The target is a DUF1330 domain-containing protein from Gammaproteobacteria, possibly one domain of a longer chain. Its site is a mostly helical surface and the strands beside it, mixing charged and hydrophobic side chains.

Target sequence: MPAFLIVHSKLTDADAFEHYVKAAGPSLERYQGTYLLGGSLSEVLEGSHDKDRTVIFQFPSIEDAKSWYQSEEYRSVKPLREHTGAFDFVLVNSF

The binder is an antibody Fv, numbered sequentially along each chain, and starts as: VH: QVQLQQPGAELVRPGASVKLSCKASGYTSNFYEVNWFKQRPDQGLEWIGRIIAGEDLIHYNQKFKDKAILTVDRSSSTAYMQLSSLTSEDSAVYYCTRDDLLPPDDVDGEYWGQGTSVTVSS VL: DVVMTQTPLSLPVSLGDQASISCRSSQTVDPSDLFDDLHWYLQKPGQSPKLLIYKISNRASGVPDRFSGSGSGTDFTLKISRVEAEDLGVYFCSQDYDNTITFGGGTKLEIK

Predicted starting complex, target first:
């Protein structure tokens, strides 16, 4: 069952965030993460939402996604994301 | 094999704009970076800027911030650079490069397009 | 702003000679920083640049072992142990620093 990592963000330092983006790719690939889509907020149609960017990655399973997030490969680059913005990392199974 | 296709030449008038293309083939990612470079005869290379497709992150060399606009069409695997308000100083060969970020490219190299020769003449 | 200075501007050699090209950066290269790297490129006549050496001393795929890179801090050297005709062209050093890329002015390697 594929799993999806949904990342909502609001950036405060795009240049520093770029460093993180370029460093994180190898960690995702090791766990068979793939880029699915990304976009910017148009409007909130219902409910509340405090981020203005969304990127979605796909993994073969929820276990692959969890293993990635807890991996040394990812944890070594995660500090590059600190102070670059606000992030919601949401992991969902497919139905 | 991976390739970056650029038009060989563009002839443009001063004050006009031109939109240069860089079409990738043999790449499998929708998450990648493209860099653009300028080279004038008897001069070195200058980096113009970079766009990361998939995150909409763009970083310009300060020298080119008011000259160049970088865009990407991921559905056609084509990167674009628009140069505006052209003068003779813009006559140069312009190169593109691409590195895939997910999956990442090989560590030992990025591929360069063959370059587009832009000539600004009256 | 990073400034890269290459010497010499022109380097005439005989085939089989050793060649040495120098690159100096105004910004110290920290090899422990993932985003602070020094590279070397070769641009043969009529061609686009091609990566030769990345991260100071690593040869790119397909680059002969007669090419070697070395250096630290602000001073870097590219050496060619035995120059061959296919080595002719313009050599550039570059530094990736703080999301920017800066090139040296180039060194033209030519046969006498």
């Amino acid at each position: 069952m594929p799993a999806f990592l949904i990342v909502h963000s609001k950036l405060t330092d795009a240049d520093a965030f770029e460093h993180y983006v370029k460093a994180a790719g190898p960690s995702l690939e090791r766990y068979q993460g793939t880029y699915l889509l990304g976009g910017s907020l148009s409007e909130v149609l219902e409910g509340s939402h405090d981020k203005d960017r969304t990127v979605i990655f796909q993994f073969p399973s929820i276990e692959d996604a969890k293993s990635w997030y807890q991996s040394e490969e990812y944890r070594s680059v995660k500090p590059l994301r600190e102070h670059t913005g606000a992030f919601d990392f949401v992991l969902v199974n497919s139905f | 094999q991976v390739q970056l296709q650029q038009p060989g030449a563009e002839l443009v008038r001063p004050g006009a704009s031109v939109k240069l293309s860089c079409k990738a083939s043999g790449y499998t990612s929708n998450f990648y970076e493209v860099n653009w470079f300028k080279q004038r005869p008897d001069q070195g290379l200058e980096w113009i800027g970079r766009i990361i497709a998939g995150e909409d992150l763009i970083h310009y060399n300060q020298k080119f911030k008011d000259k160049a606009i970088l865009t990407v069409d991921r559905s056609s695997s084509t990167a674009y650079m628009q140069l505006s308000s052209l003068t003779s100083e813009d006559s140069a060969v312009y190169y593109c490069t691409r590195d895939d970020l997910l999956p990442p490219d090989d560590v030992d190299g990025e591929y360069w397009g063959q370059g587009t020769s832009v000539t600004v003449s009256s | 702003d990073v400034v890269m200075t290459q010497t010499p501007l022109s380097l005439p050699v005989s085939l089989g000679d050793q060649a040495s090209i120098s690159c100096r950066s105004s910004q110290t290269v920290d090899p422990s920083d993932l985003f602070d790297d020094l590279h070397w490129y070769l641009q043969k006549p009529g061609q686009s640049p091609k990566l030769l050496i990345y991260k100071i001393s690593n040869r790119a795929s397909g680059v002969p072992d007669r090419f070697s890179g070395s250096g630290s801090g602000t001073d870097f050297t590219l050496k060619i142990s035995r120059v061959e005709a296919e080595d002719l062209g313009v050599y550039f050093c570059s530094q990736d620093y703080d999301n920017t890329i800066t090139f040296g002015g180039g060194t033209k390697l030519e046969i006498k």

All structures and binding outcomes here are computed predictions, and none is measured in a laboratory. Binder residues are labelled heavy-chain or light-chain, and unlabelled residues belong to the target.

Trial 1 makes heavy-chain E55->F and P104->M. The glutamate lies against F17 and V21 and forms a salt bridge with R53, while the proline touches P26. The design comes out ahead in the prediction and becomes the baseline, on which further edits are made. The phenylalanine keeps a backbone hydrogen bond to R53 and covers V21, G25, L28 and F57, and the methionine meets A23. Added hydrophobic burial may outweigh the lost charge pair.

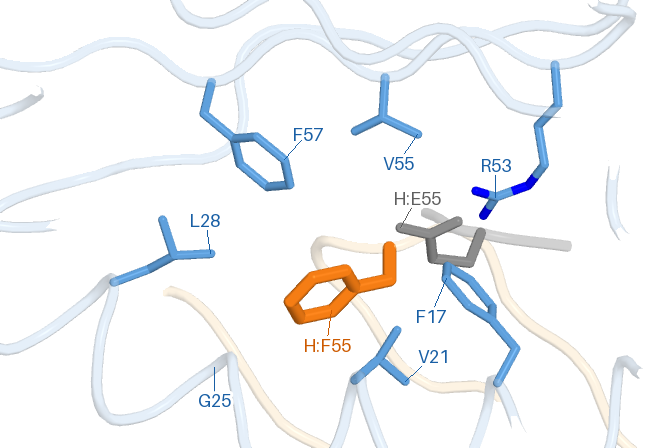
Heavy-chain E55->F, with the old side chain gray, the new one orange, and target residues including V21, L28, R53 and F57 blue. In every panel, a dashed line is a polar contact in that particular model; the description keeps to bonds found in a majority of the models.

Trial 2 combines heavy-chain N30->T and F31->W with light-chain F35->L. The asparagine hydrogen-bonds to E29, the heavy-chain ring fills a patch around G25, L28, T34 and F57, and the light-chain ring touches H19 and L80. A much weaker binder is expected. Tryptophan stays on the patch, but threonine gives up the E29 bonds and leucine misses L80. Either loss could contribute.

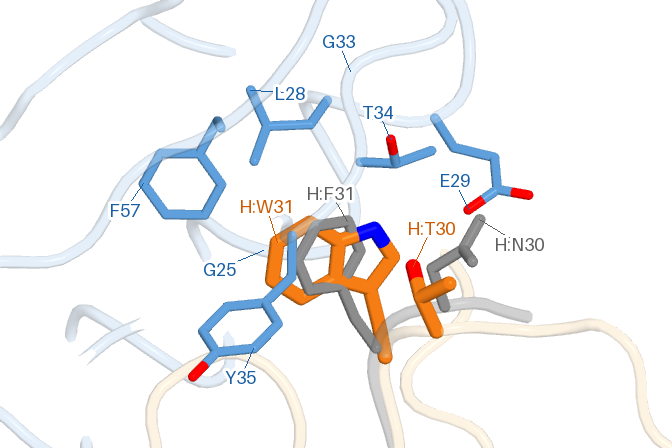
Heavy-chain F31->W and N30->T beside target L28, E29, T34 and F57.

Trial 3 tries heavy-chain L57->I, L101->Y and L102->F. The first leucine rests on F17, E18 and V21, the second touches K22 and P26, and the third only grazes that pair. The result is inferior by the score. Isoleucine keeps the same partners, tyrosine retains K22, and phenylalanine reaches L28, E29, G33 and T34. The binder shifts and loses hydrogen bonds to E29, perhaps to accommodate the larger rings.

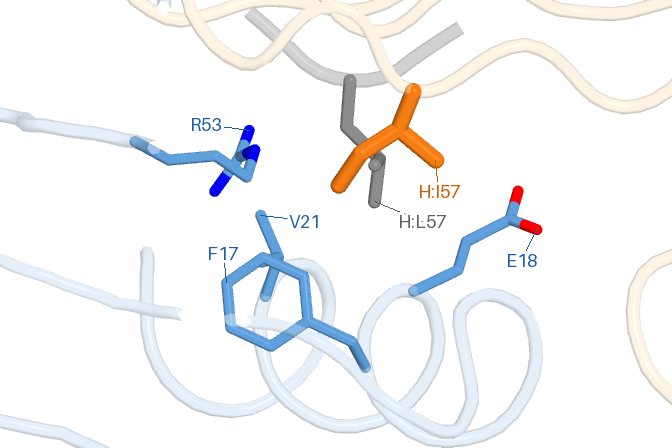
Heavy-chain L57->I with target F17, E18, V21 and R53.

Trial 4 introduces heavy-chain E33->L, I52->L and L57->I. The glutamate pairs with K22, the isoleucine touches E18, V21 and K22, and the leucine touches F17, E18 and V21. By the model, binding is far less likely. The new residues contact only K22, V21 and F17, respectively. Leucine cannot balance the lysine's charge, and thinner packing along the helix may add to the cost.

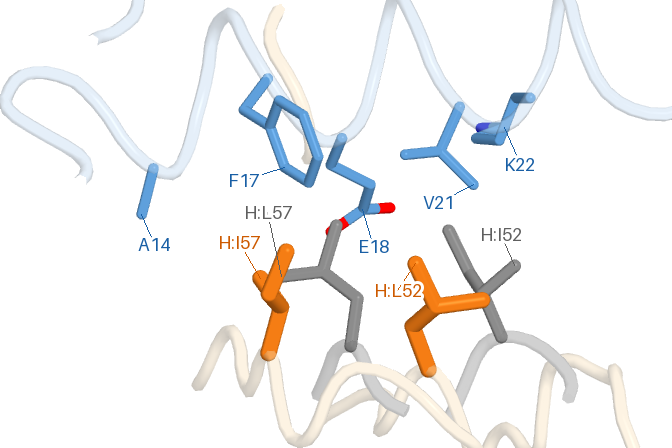
Heavy-chain L57->I and I52->L near target F17, E18, V21 and K22.

Trial 5 makes heavy-chain T28->K, N30->H and P103->M. The threonine skims E29, the asparagine bonds to E29 and touches T34, and the proline meets P26. The prediction is about level, so the baseline stays. Lysine remains peripheral, histidine preserves the backbone bond and T34 contact, and methionine finds no stable partner. These side chains seem to matter little here.

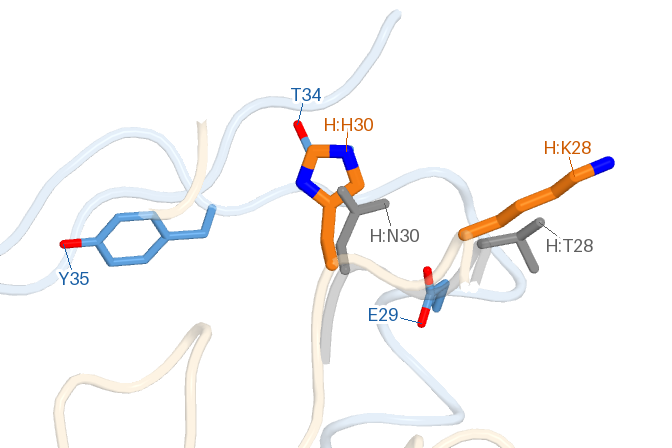
Heavy-chain N30->H and T28->K beside target E29, T34 and Y35.

Trial 6 joins heavy-chain F31->Y and F55->E to light-chain N99->L. Both rings touch G25, L28 and F57, and the asparagine hydrogen-bonds to H19 and the D15 backbone. This design is expected to be a stronger binder and becomes the baseline. In a shifted pose, tyrosine sits on Y35 and F57, glutamate restores the R53 salt bridge, and leucine lies along E18, H19 and K22. Even charged residues offer carbon-rich stems for packing, which may suit leucine, though no edit can be credited alone.

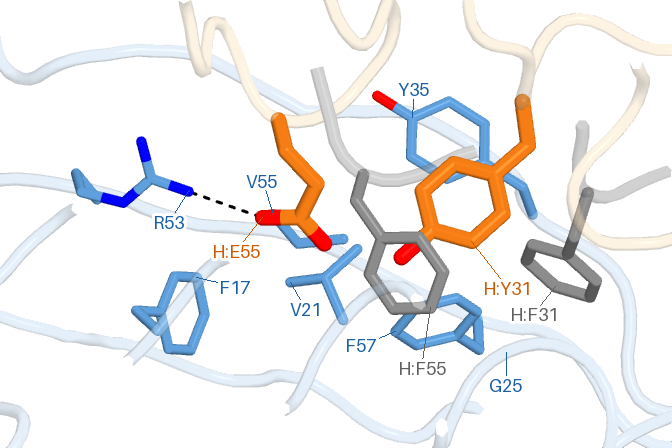
Heavy-chain F55->E and F31->Y among target V21, Y35, R53 and F57.

Trial 7 tests heavy-chain G54->A and H59->W with light-chain L99->I. The glycine backbone bonds to Y35, the histidine bonds to E18, and the leucine spans E18, H19 and K22. Predicted binding is essentially unchanged, and the edits are dropped. Alanine adds packing against Y35, tryptophan covers A14, D15 and E18, and isoleucine moves to D15. Contacts lost elsewhere, including those to V21, may cancel the gains.

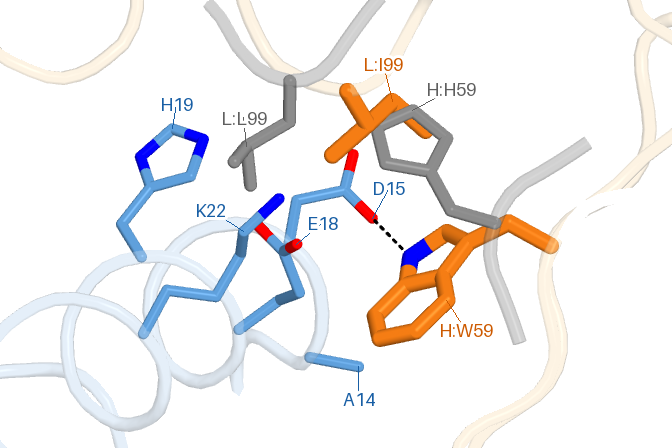
Light-chain L99->I and heavy-chain H59->W with target D15, E18, H19 and K22.

Trial 8 makes heavy-chain Y31->F and E33->Y plus light-chain F35->L. The tyrosine touches Y35 and F57, the glutamate pairs with K22, and the phenylalanine bridges H19 and L80. The design falls far behind in the prediction. The new phenylalanine adds V21, but tyrosine merely leans on K22, and leucine trades L80 for K22. Packing around this lysine appears a poor substitute for an opposite charge.

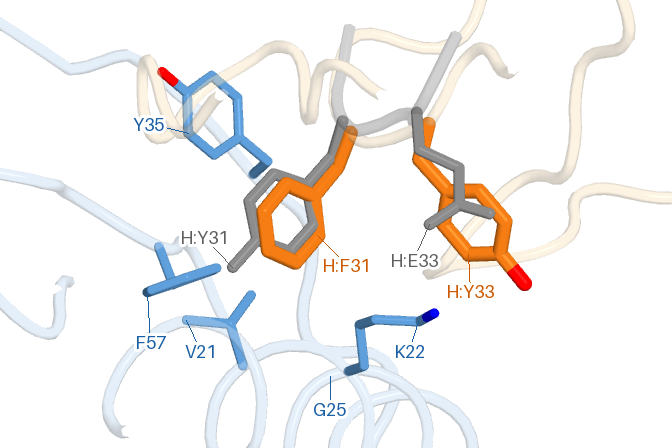
Heavy-chain Y31->F and E33->Y near target V21, K22, Y35 and F57.

Trial 9 brings heavy-chain N30->S and L102->A together with light-chain D98->Y. The asparagine touches Y35, the leucine covers G25, L28 and T34, and the aspartate hydrogen-bonds to H19. The model makes this version less likely to bind. Serine gains a bond to the Y35 backbone, but alanine reaches only L28 and tyrosine hardly meets H19. An underfilled patch and the missing H19 bond are plausible causes.

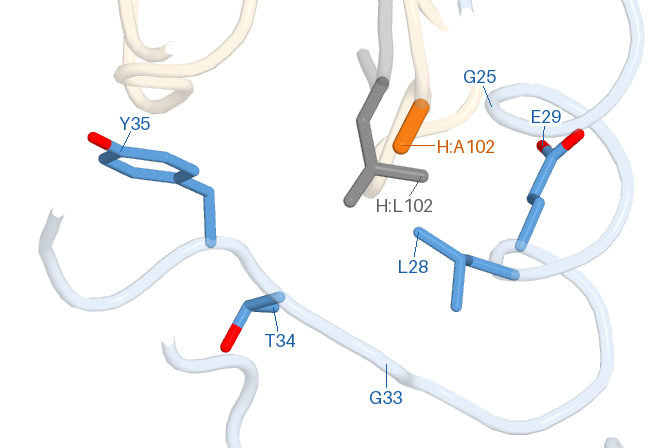
Heavy-chain L102->A facing target G25, L28 and T34.

Trial 10 makes light-chain D98->G and L99->N, replacing the aspartate bonded to H19 and the leucine along E18, H19 and K22. It is expected to bind more weakly. Both new residues hydrogen-bond to H19, glycine through its backbone, and asparagine also bonds to the D15 backbone. These bonds may not repay the lost leucine packing, and glycine could loosen the loop.

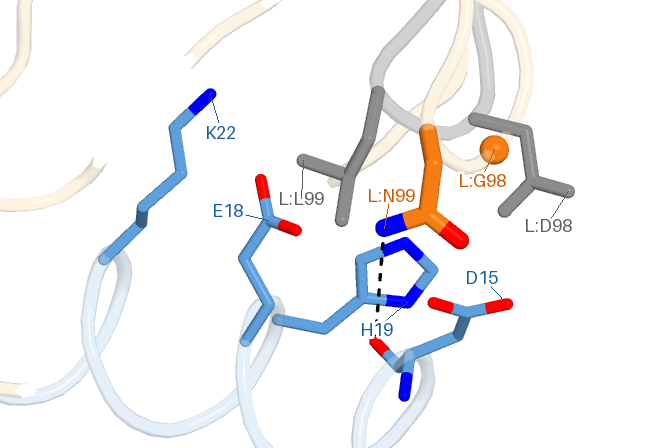
Light-chain L99->N and D98->G beside target D15, E18, H19 and K22.

Trial 11 combines heavy-chain L57->I and L102->F with light-chain F35->V. The first leucine touches F17, E18 and V21, the second G25, L28 and T34, and the phenylalanine H19 and L80. By the score, the design is far inferior. The new ring adds Y35 and F57, yet isoleucine loses V21 and valine loses L80 while gaining K22 and A23. Side chains that branch near the backbone may fit these two positions poorly.

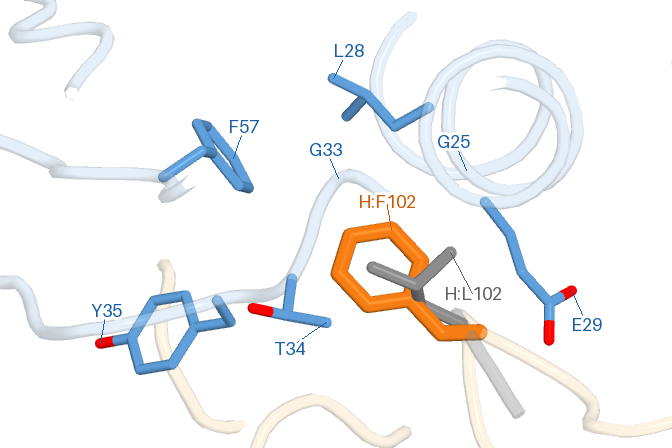
Heavy-chain L102->F with target L28, T34, Y35 and F57.

Trial 12 tries heavy-chain G54->T and H59->G with light-chain L34->I. The glycine backbone bonds to Y35, the histidine bonds to E18, and the leucine brushes A23. The prediction hardly moves, and the baseline stands. Threonine keeps the backbone bond and adds packing on Y35, glycine nearly loses E18, and isoleucine stays marginal. The histidine looks dispensable, unless gains elsewhere mask its loss.

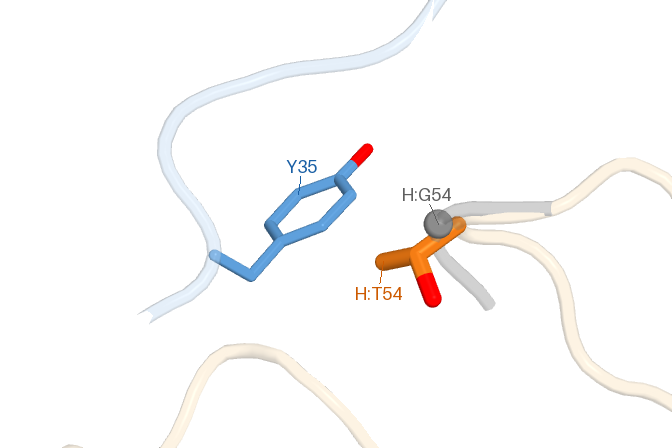
Heavy-chain G54->T next to target Y35.

Trial 13 makes heavy-chain E33->H and L101->I plus light-chain L99->K. The glutamate pairs with K22, the heavy-chain leucine grazes V21, G25 and P26, and the light-chain leucine spans E18, H19 and K22. Binding becomes much less likely, by the model. Histidine has no lasting contact, isoleucine changes little, and lysine touches D15 and bonds to H19. Removing the acid that balances K22 while adding positive charge nearby is probably costly.

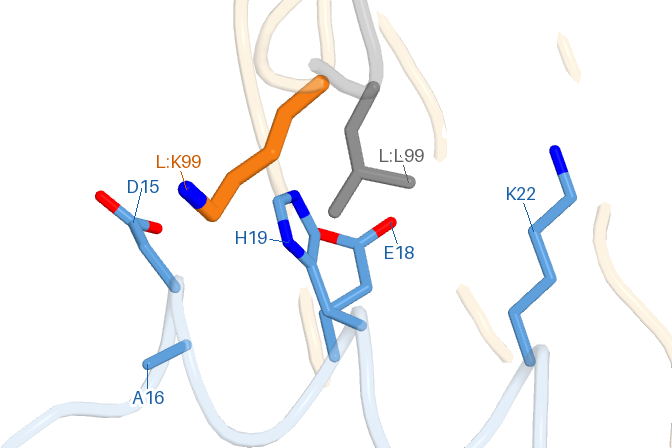
Light-chain L99->K among target D15, E18, H19 and K22.

Trial 14 pairs heavy-chain L101->V with light-chain L99->Y. The first leucine skims V21, G25 and P26, and the second rests on E18, H19 and K22. This pair comes out behind in the prediction. Valine settles on V21, while tyrosine turns toward D15, A16 and H19, and light-chain D98 loses its H19 bond. The ring may be too bulky for the leucine's place.

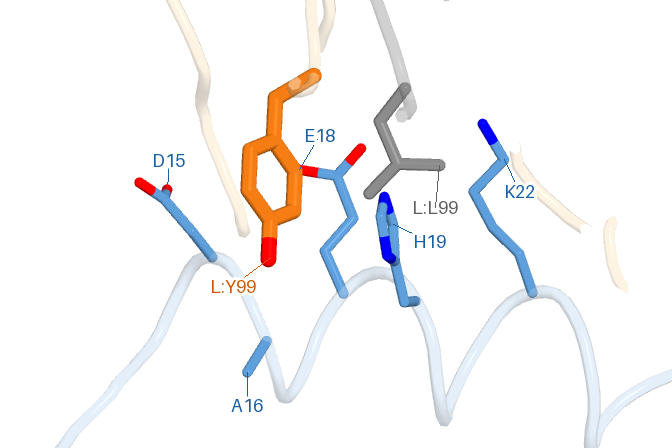
Light-chain L99->Y near target D15, A16, H19 and K22.

Trial 15 introduces heavy-chain Y31->W and P103->F with light-chain F35->L. The tyrosine touches Y35 and F57, the proline just reaches E29, and the phenylalanine contacts H19 and L80. A weaker binder is predicted. Tryptophan adds G25 and L28, and the new phenylalanine rests on E29, but leucine again misses L80. That gap, along with reduced packing on V21, may outweigh the additions.

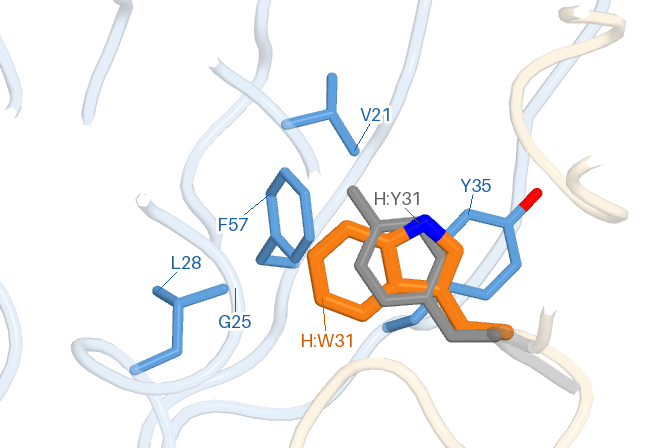
Heavy-chain Y31->W with target G25, L28, Y35 and F57.

Trial 16 makes heavy-chain R50->Y, I52->L and L102->M. The arginine forms a salt bridge with E18 but sits near the positive K22. The isoleucine touches E18 and V21, and the leucine covers G25, L28 and T34. The design is superior by the score and becomes the baseline. Tyrosine hydrogen-bonds to E18 and lies against K22, the new leucine keeps E18 and V21, and methionine extends to E29, G33 and F57. Relief of charge repulsion and a flexible side chain filling the patch are both plausible reasons.

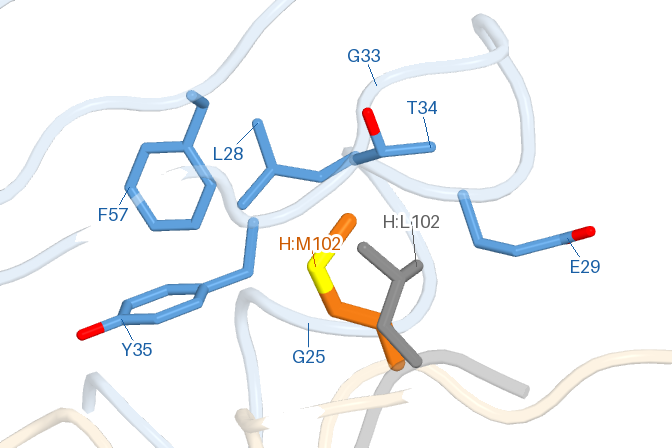
Heavy-chain L102->M among target G25, L28, E29, G33, T34 and F57.

The best design is that of trial 16, with a confidently modelled interface and a prediction far ahead of the start. It carries heavy-chain F31->Y, R50->Y, I52->L, L102->M and P104->M, plus light-chain N99->L.

Final sequence: VH: QVQLQQPGAELVRPGASVKLSCKASGYTSNYYEVNWFKQRPDQGLEWIGYILAGEDLIHYNQKFKDKAILTVDRSSSTAYMQLSSLTSEDSAVYYCTRDDLMPMDDVDGEYWGQGTSVTVSS VL: DVVMTQTPLSLPVSLGDQASISCRSSQTVDPSDLFDDLHWYLQKPGQSPKLLIYKISNRASGVPDRFSGSGSGTDFTLKISRVEAEDLGVYFCSQDYDLTITFGGGTKLEIK

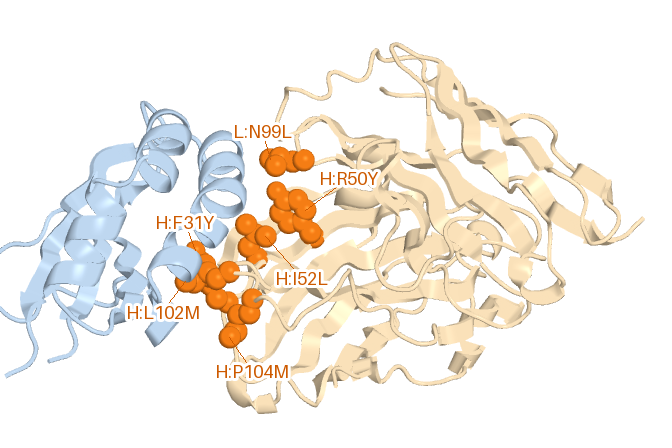
The final complex, with the target pale blue, the binder pale orange and side chains that differ from the start as orange spheres.

Because edits always come in groups, preferences at single positions remain inferences. The predictions favor an acid at heavy-chain 33 facing K22, and a neutral hydrogen-bonding ring at heavy-chain 50 beside E18 and K22. They favor leucines at heavy-chain 52 and 57 and light-chain 99 along the helix, tyrosine at heavy-chain 31 against Y35 and F57, and a long, flexible hydrophobic residue at heavy-chain 102 near L28. Light-chain F35 and D98 hold H19, with the ring also reaching L80. Heavy-chain E55 pairs with R53, although phenylalanine also serves in an earlier baseline, and heavy-chain 54 and 59 appear tolerant.

The changes to avoid are those that recur only in designs predicted to be weaker: removing the acid at heavy-chain 33, shrinking light-chain F35, or placing tryptophan at heavy-chain 31, isoleucine at heavy-chain 57 or phenylalanine at heavy-chain 102. In these predictions, extra bulk elsewhere does not rescue a design that gives up the K22 salt bridge or the reach to L80.